Reshaping a minibinder against a barstar domain protein

The surface this binder covered was largely helical, with a tyrosine- and methionine-rich patch bordered by polar and acidic side chains. It belonged to a barstar (barnase inhibitor) domain-containing protein from Pseudanabaenaceae. All structures and outcomes described here were computed predictions, and none was checked by experiment.

Target sequence: MTKFYQFAPEVCAFFSKDRDFAETLFQEKGLKTFWVDGKKCPTSKDFVEQLALAVQFPGEELSLNILSQELSNLDWFDAKKFGICISDADLLFASGNRYMWQYLLGMAQNIQSNVEDFNRPSISWLLQMEKSKIEELQEFFEQELGFVVQYLN

Starting binder, 93 residues: MEEEEEEFREEFRELLEDFRELAEKLRRLIEEGADKREIRNAFRELIFAVFENFRFLRRVRRRFPDLYEEFKEEANGLFDEFMEFMEEEEENR

Structure prediction before any mutation:
């Protein structure tokens, strides 16, 4: 059984060495999944590029703010539930501004509000990393980012 | 229609001024070497302001799609400029 560590609503970490097994589990849960390689995202600029590629973003202009707004609609796919999986997610923003994790949490919350208010498809953020890194990231969230008032456990 | 559009323009200007004030506050805290907690809280306030703007822009898009595109371009330019500042400050730390 794969254990999930919830950092915020719809933002969870997990560890698994077998991507095909994790993918099968997510498909059994009804998720259309996209994979972002965290090793390729040491800065927020890299993250924007990799995320846009993963979700096949159709827009002509790309920035973090543009992508964030368009993900809250996610209307270029016909699915009701999505999973954005980030492999080696502990490396995300590791060579840039690590407080950009607050942006990712804000984006997840904004998307969730659209699910509730406008019946839009949901997005789950699934952060794959080694188990010891999950504990390190949780400490970072608690100590450096502070509590996000609206996340559970 | 012109009156409603002008109301959106006024609200947008106020939201951007609020963002600029928060960004200037954060910039000063970093330059002064403020406590990490103060800097973190200021950054969180700034991020909340970004997403408040996104919610406002959704209301504009429903009524005035051309105005939405104008506001989106201006807001994203401002927000992206500040995000670049934050990346540069982390590299120099």
């Amino acid at each position: 059984m794969t254990k999930f560590y919830q950092f915020a609503p719809e933002v969870c970490a997990f560890f698994s060495k077998d991507r095909d097994f994790a993918e099968t589990l997510f498909q059994e849960k009804g998720l259309k999944t996209f994979w972002v390689d965290g090793k390729k995202c040491p800065t927020s600029k890299d993250f924007v590029e990799q995320l846009a590629l993963a979700v096949q973003f159709p827009g002509e202009e790309l920035s973090l703010n543009i992508l964030s707004q368009e993900l809250s609609n996610l209307d270029w796919f016909d699915a009701k539930k999505f999973g954005i999986c980030i492999s080696d997610a502990d490396l995300l923003f590791a060579s840039g501004n690590r407080y950009m994790w607050q942006y990712l949490l804000g984006m997840a919350q904004n998307i969730q509000s659209n699910v509730e208010d406008f019946n839009r498809p949901s997005i789950s953020w699934l952060l794959q990393m080694e188990k010891s890194k999950i504990e390190e990231l949780q400490e970072f969230f608690e100590q450096e980012l502070g509590f996000v008032v609206q996340y559970l456990n | 229609m012109e009156e409603e559009e002008e109301e959106f323009r006024e609200e947008f200007r106020e939201l951007l001024e609020d963002f600029r004030e928060l960004a200037e506050k954060l910039r000063r805290l970093i330059e002064e070497g403020a406590d990490k907690r103060e800097i973190r809280n200021a950054f969180r306030e700034l991020i909340f302001a970004v997403f408040e703007n996104f919610r406002f822009l959704r209301r504009v898009r429903r009524r005035f799609p051309d105005l939405y595109e104008e506001f989106k371009e201006e807001a994203n330019g401002l927000f992206d400029e500040f995000m670049e500042f934050m990346e540069e400050e982390e590299e120099n730390r």

The binder used its second and third helices. Its Phe43, Ile47, Phe51 and Met83 covered the patch around target Tyr99, Met100, Tyr103 and Met107, while its Lys36, Asp80 and Glu87 made polar contacts. Each mutant was built on the best design so far, and mutations were carried forward only where stated.

1. With glutamine in place of Arg55 and alanine in place of Lys72, the mutant was predicted to bind far worse than the start. The original residues, on helices 2 and 3, had only grazed target Asn110 and Gln69. Gln55 hydrogen-bonded to target Arg120, but the binder shifted, parting its Phe43 from target Tyr99 and its Phe54 and Asp80 from target Asn65. Those losses probably outweighed the new contacts.

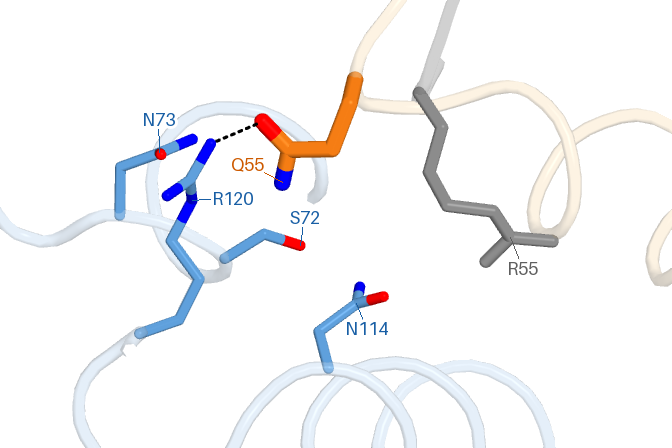
Glutamine (orange) in place of Arg55 (gray) near target Asn114 and Arg120 (blue), with the old binder overlaid on the new pose. In every panel, a dashed line is a polar contact in that particular model; the text goes by what most predictions agree on, which may be fewer bonds.

2. Tryptophan in place of Ile47 and histidine in place of Arg58, both on helix 2, were predicted to weaken binding. Trp47 reached beyond target Tyr103 to Met100 and Gln102, while His58 exchanged hydrogen bonds to target Asn110 and Asn114 for contact with Phe118. Broader packing did not ensure improvement, although either mutation could have been responsible.

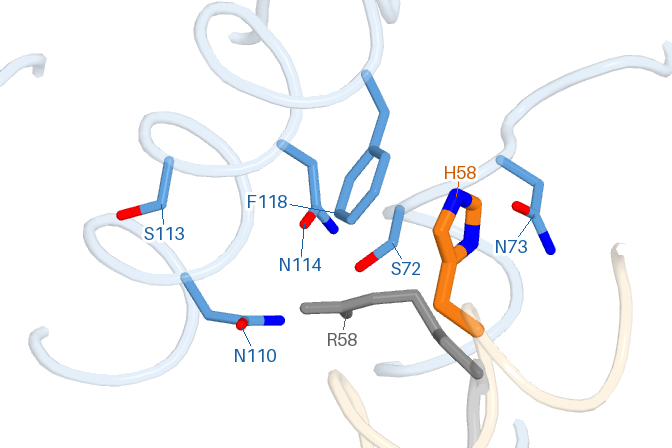
Histidine in place of Arg58, near target Asn110, Asn114 and Phe118.

3. Lysine in place of both Ile47 and Glu90 was predicted to weaken binding greatly, and the binder could not be placed reliably. Ile47 had rested against target Tyr103, and Glu90 against target Gly96 and Asn97. Burying a charge is costly, which made Lys47 a plausible cause.

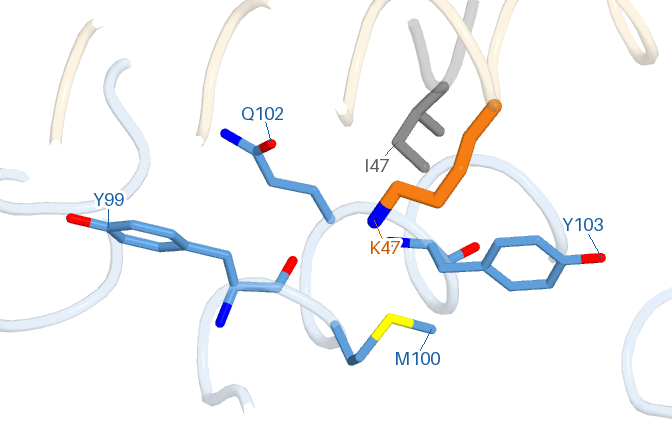
Lysine in place of Ile47, overlaid on the earlier pose beside target Met100 and Tyr103.

4. Asparagine in place of Arg40 and isoleucine in place of Val50 left predicted binding about the same. On helix 2, Arg40 had lain along target Glu144 to Gly146, whereas the shorter Asn40 hydrogen-bonded to target Tyr99, perhaps an even trade. Ile50, like the valine, only brushed target Asn65 and Tyr103.

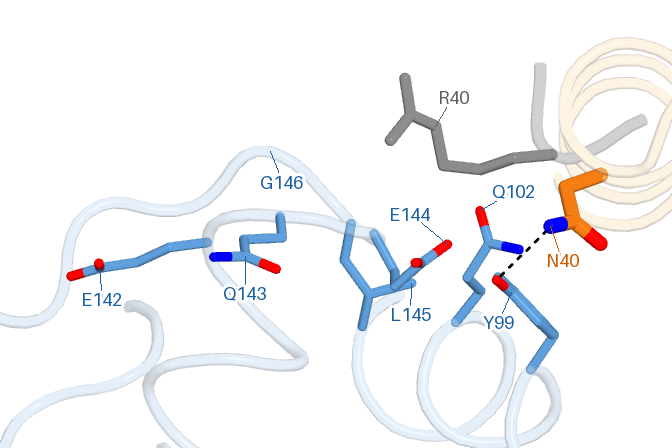
Asparagine in place of Arg40, near target Tyr99 and Glu144 to Gly146.

5. A mutant with tyrosine in place of both Arg44 and Phe51 was predicted to bind far worse, with no dependable pose. Arg44 had hydrogen-bonded to the backbone of target Leu145, and Phe51 had nestled among target Tyr103, Gly106, Met107 and Asn110. Losing that bond or pushing a hydroxyl into this snug site could have explained the result.

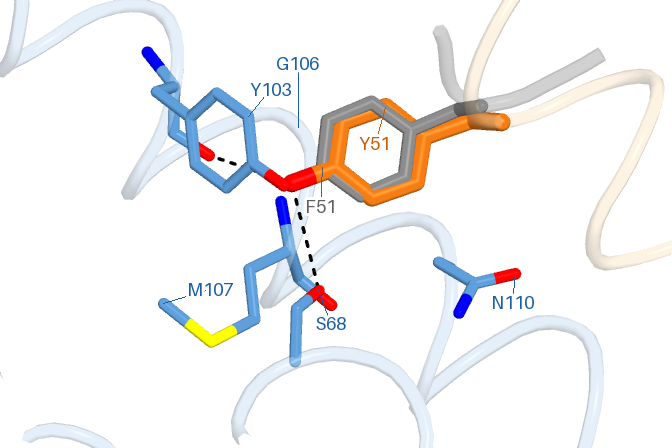
Tyrosine in place of Phe51, near target Tyr103, Gly106, Met107 and Asn110.

6. Leucine in place of Phe79 and alanine in place of Glu90, both on helix 3, were predicted to strengthen binding. Leu79 touched target Asn65 more lightly than the ring had, Ala90 kept contact with target Asn97 but not Gly96, and binder Asn76 now met target Ile66. Smaller side chains may have let the helix settle more comfortably. Both mutations were carried forward.

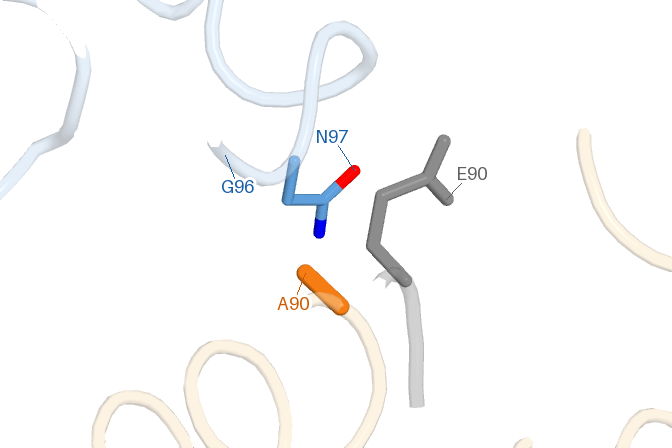
Alanine in place of Glu90, beside target Gly96 and Asn97.

7. With alanine in place of Ile39 and histidine in place of Asn76, the mutant was predicted to bind far worse than the best design so far. Its position on the target was uncertain. Ile39 had made no lasting target contact, whereas Asn76 had touched target Ile66 and hydrogen-bonded to Gln69. Histidine may have crowded that spot, or alanine may have loosened the binder's own fold.

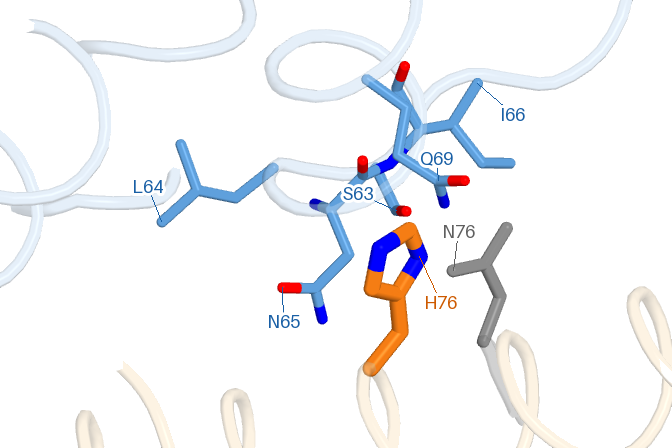
Histidine in place of Asn76, overlaid on the earlier pose near target Ile66 and Gln69.

8. Asparagine in place of Leu57 and aspartate in place of Arg62, on helix 2, gave a mutant predicted to bind better. Leu57 had only skimmed target Gln69, but Asn57 hydrogen-bonded to it, a natural pairing of amides. Asp62 stayed against target Phe118. Binder Arg61 gained a salt bridge to target Asp75, and binder Tyr68 a hydrogen bond to target Glu70, apparently outweighing contacts lost by binder Ile47 and Asn76. Both mutations were kept.

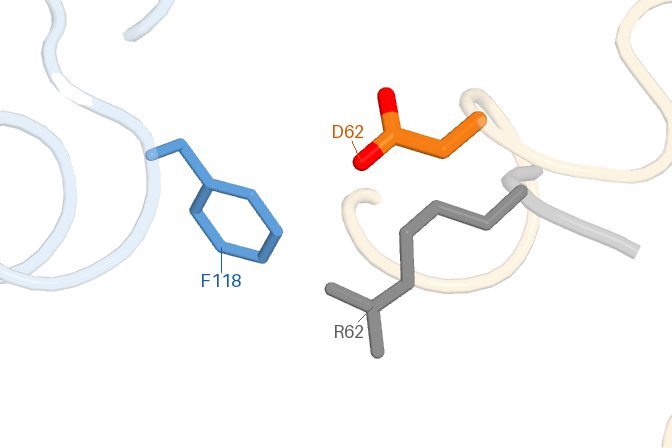
Aspartate in place of Arg62, beside target Phe118.

9. Leucine in place of Lys72 and alanine in place of Asn76 were predicted to weaken binding. Leu72 lay against target Ile66 and Gln69 but gave up a salt bridge to Glu70. Ala76 still touched target Ile66 but lost a hydrogen bond to Ser63. The missing charge pair was a plausible cause, though the two mutations were not separated.

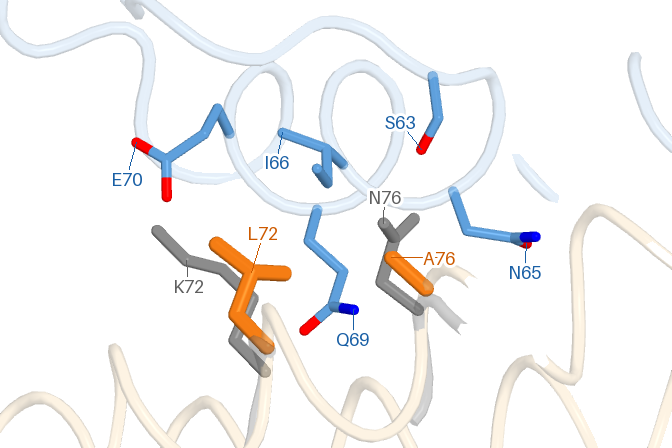
Leucine in place of Lys72 and alanine in place of Asn76, near target Ser63, Ile66, Gln69 and Glu70.

10. The mutant with serine in place of Arg40 and arginine in place of Met86 was predicted to bind worse. Ser40 preserved contacts with target Tyr99 and the Glu144 backbone and added a hydrogen bond to Gln102. Arg86 leaned on target Asn97 and Tyr99, where methionine had scarcely reached Asn97. These contacts did not explain the decline.

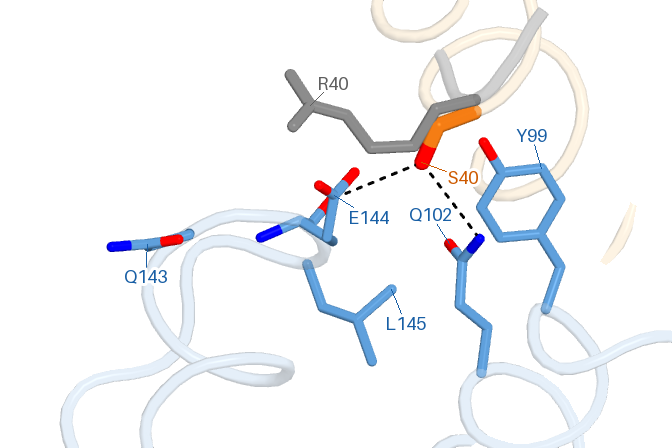
Serine in place of Arg40, near target Tyr99, Gln102 and Glu144.

11. Serine in place of Phe43 and tyrosine in place of Asp62 were predicted to weaken binding sharply. Phe43 had covered target Tyr99 and Gln102, but serine made no stable contact. Tyr62 touched target Phe118, as aspartate had, so removing the ring from the central patch was the likelier cause.

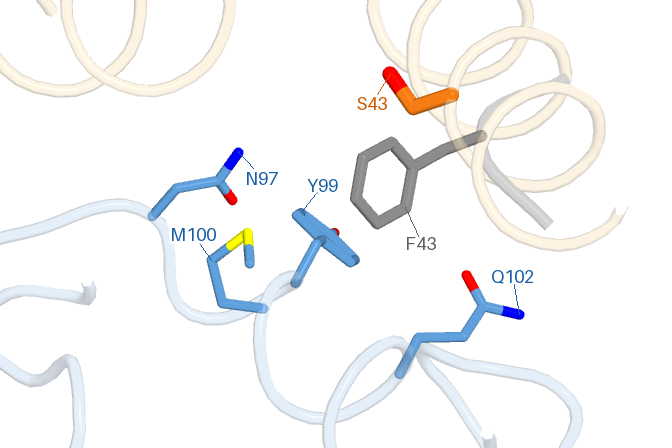
Serine in place of Phe43, near target Tyr99 and Gln102.

12. With tyrosine in place of Phe51 and serine in place of Glu87, binding was predicted to weaken. Tyr51 retained target Gly106 and Asn110 but lost Tyr103 and Met107, again suggesting that a hydroxyl fitted poorly there. The short Ser87 also lost glutamate's hydrogen bond to target Ser44, so both mutations may have contributed.

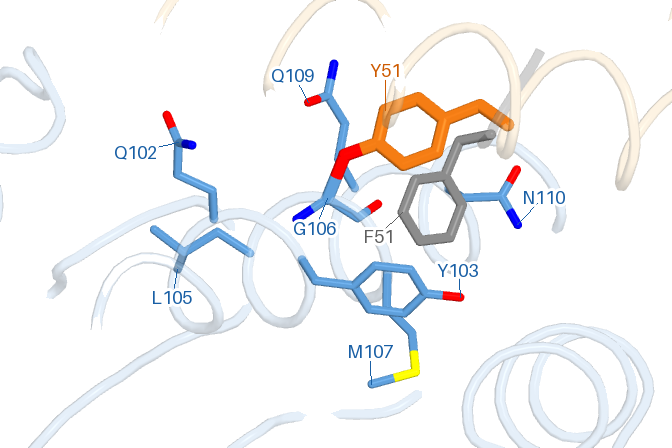
Tyrosine in place of Phe51, with target Tyr103, Gly106, Met107 and Asn110.

13. Serine in place of Arg58 and alanine in place of Asn76 were predicted to strengthen binding. Arg58 had hydrogen-bonded to target Asn73 but sat near the like charge of target Arg120. Ser58 bonded to target Asn114 and still touched Phe118, probably easing that repulsion. Ala76 traded the bond to target Ser63 for packing against Asn65 as well as Ile66. Both were carried forward, and the return of Ala76 pointed to Leu72 as the likelier liability in mutant 9.

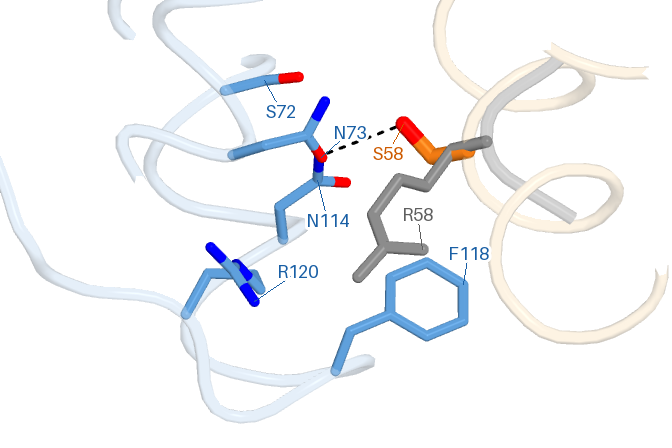
Serine in place of Arg58, near target Asn73, Asn114, Phe118 and Arg120.

14. Arginine in place of Lys36 and lysine in place of Arg55 made little difference to predicted binding. Both helix 2 mutations conserved charge and, apparently, function. Arg36 maintained the salt bridge to target Glu144, and Lys55 remained at the fringe, grazing target Asn110.

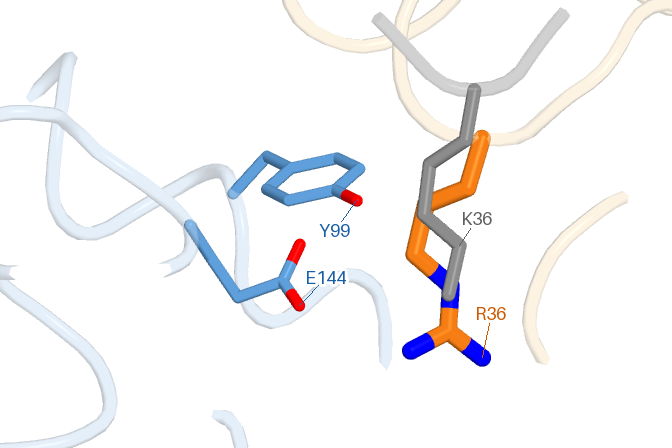
Arginine in place of Lys36, near target Tyr99 and Glu144.

15. A mutant with lysine in place of Arg55 and leucine in place of Asn57 was predicted to bind worse. Leu57 touched target Gln69 but could not hydrogen-bond to it. Binder Lys72 also lost its hold on that glutamine, and binder Ala76 left target Asn65. Since Lys55 again only brushed target Asn110 and had been tolerated in mutant 14, losing the amide at position 57 was the probable cause.

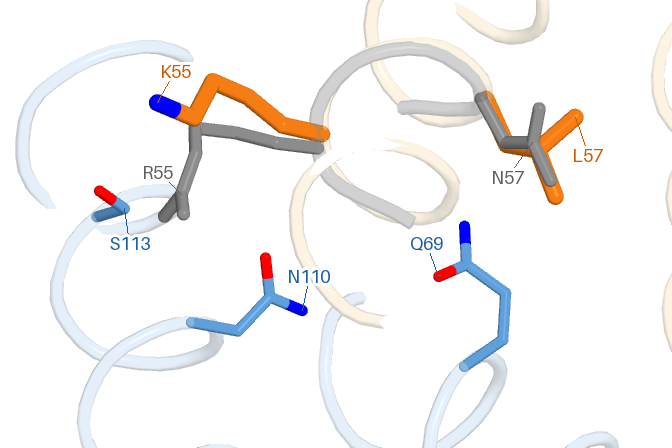
Lysine in place of Arg55 and leucine in place of Asn57, near target Gln69, Asn110 and Ser113.

16. With asparagine in place of Arg40 and alanine in place of Met86, the mutant was predicted to bind about as well as before. Asn40 bonded to the target backbone at Glu144 instead of Gln143, and Ala86 met target Tyr99 instead of grazing Asn97. New packing by binder Ile39, Phe43 and Phe54 may have offset contacts lost by its Ser58, Asp62 and Lys72.

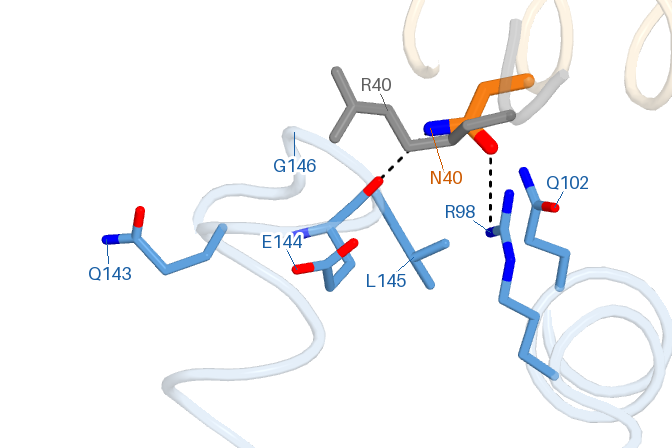
Asparagine in place of Arg40, near target Gln143 to Gly146.

The best design overall was mutant 13, which was predicted to bind far better than the start, with a confidently modelled interface. It carried asparagine in place of Leu57, serine in place of Arg58, aspartate in place of Arg62, leucine in place of Phe79, and alanine in place of both Asn76 and Glu90.

Final sequence: MEEEEEEFREEFRELLEDFRELAEKLRRLIEEGADKREIRNAFRELIFAVFENFRFNSRVRDRFPDLYEEFKEEAAGLLDEFMEFMEEEAENR

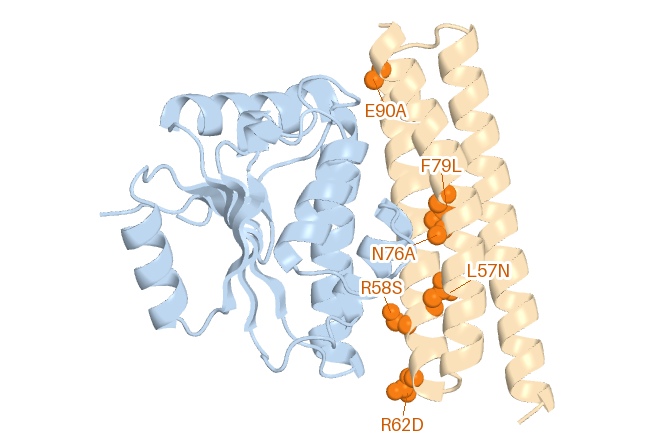
The final complex, with the target pale blue, the binder pale orange and side chains changed from the start as orange spheres.

The predictions favored a nonpolar core of binder Phe43, Ile47, Phe51 and Met83 over the target surface from Tyr99 to Met107. Around it, they favored matched polar partners: an amide at binder position 57 for target Gln69, positive side chains at binder positions 36, 61 and 72 for target Glu144, Asp75 and Glu70, and binder Glu87 for target Ser44. Small side chains suited binder positions 58, 76 and 90, leucine sufficed at 79, and position 40 accepted arginine or asparagine.

The predictions disfavored mutants that removed the binder's ring at 43, added charge or bulk at 47, put a hydroxyl on the ring at 51, enlarged 76 or removed the charge at 72. A positive side chain at binder position 58, close to target Arg120, also seemed best avoided. Because the mutations came in pairs, these preferences for individual positions remained inferences.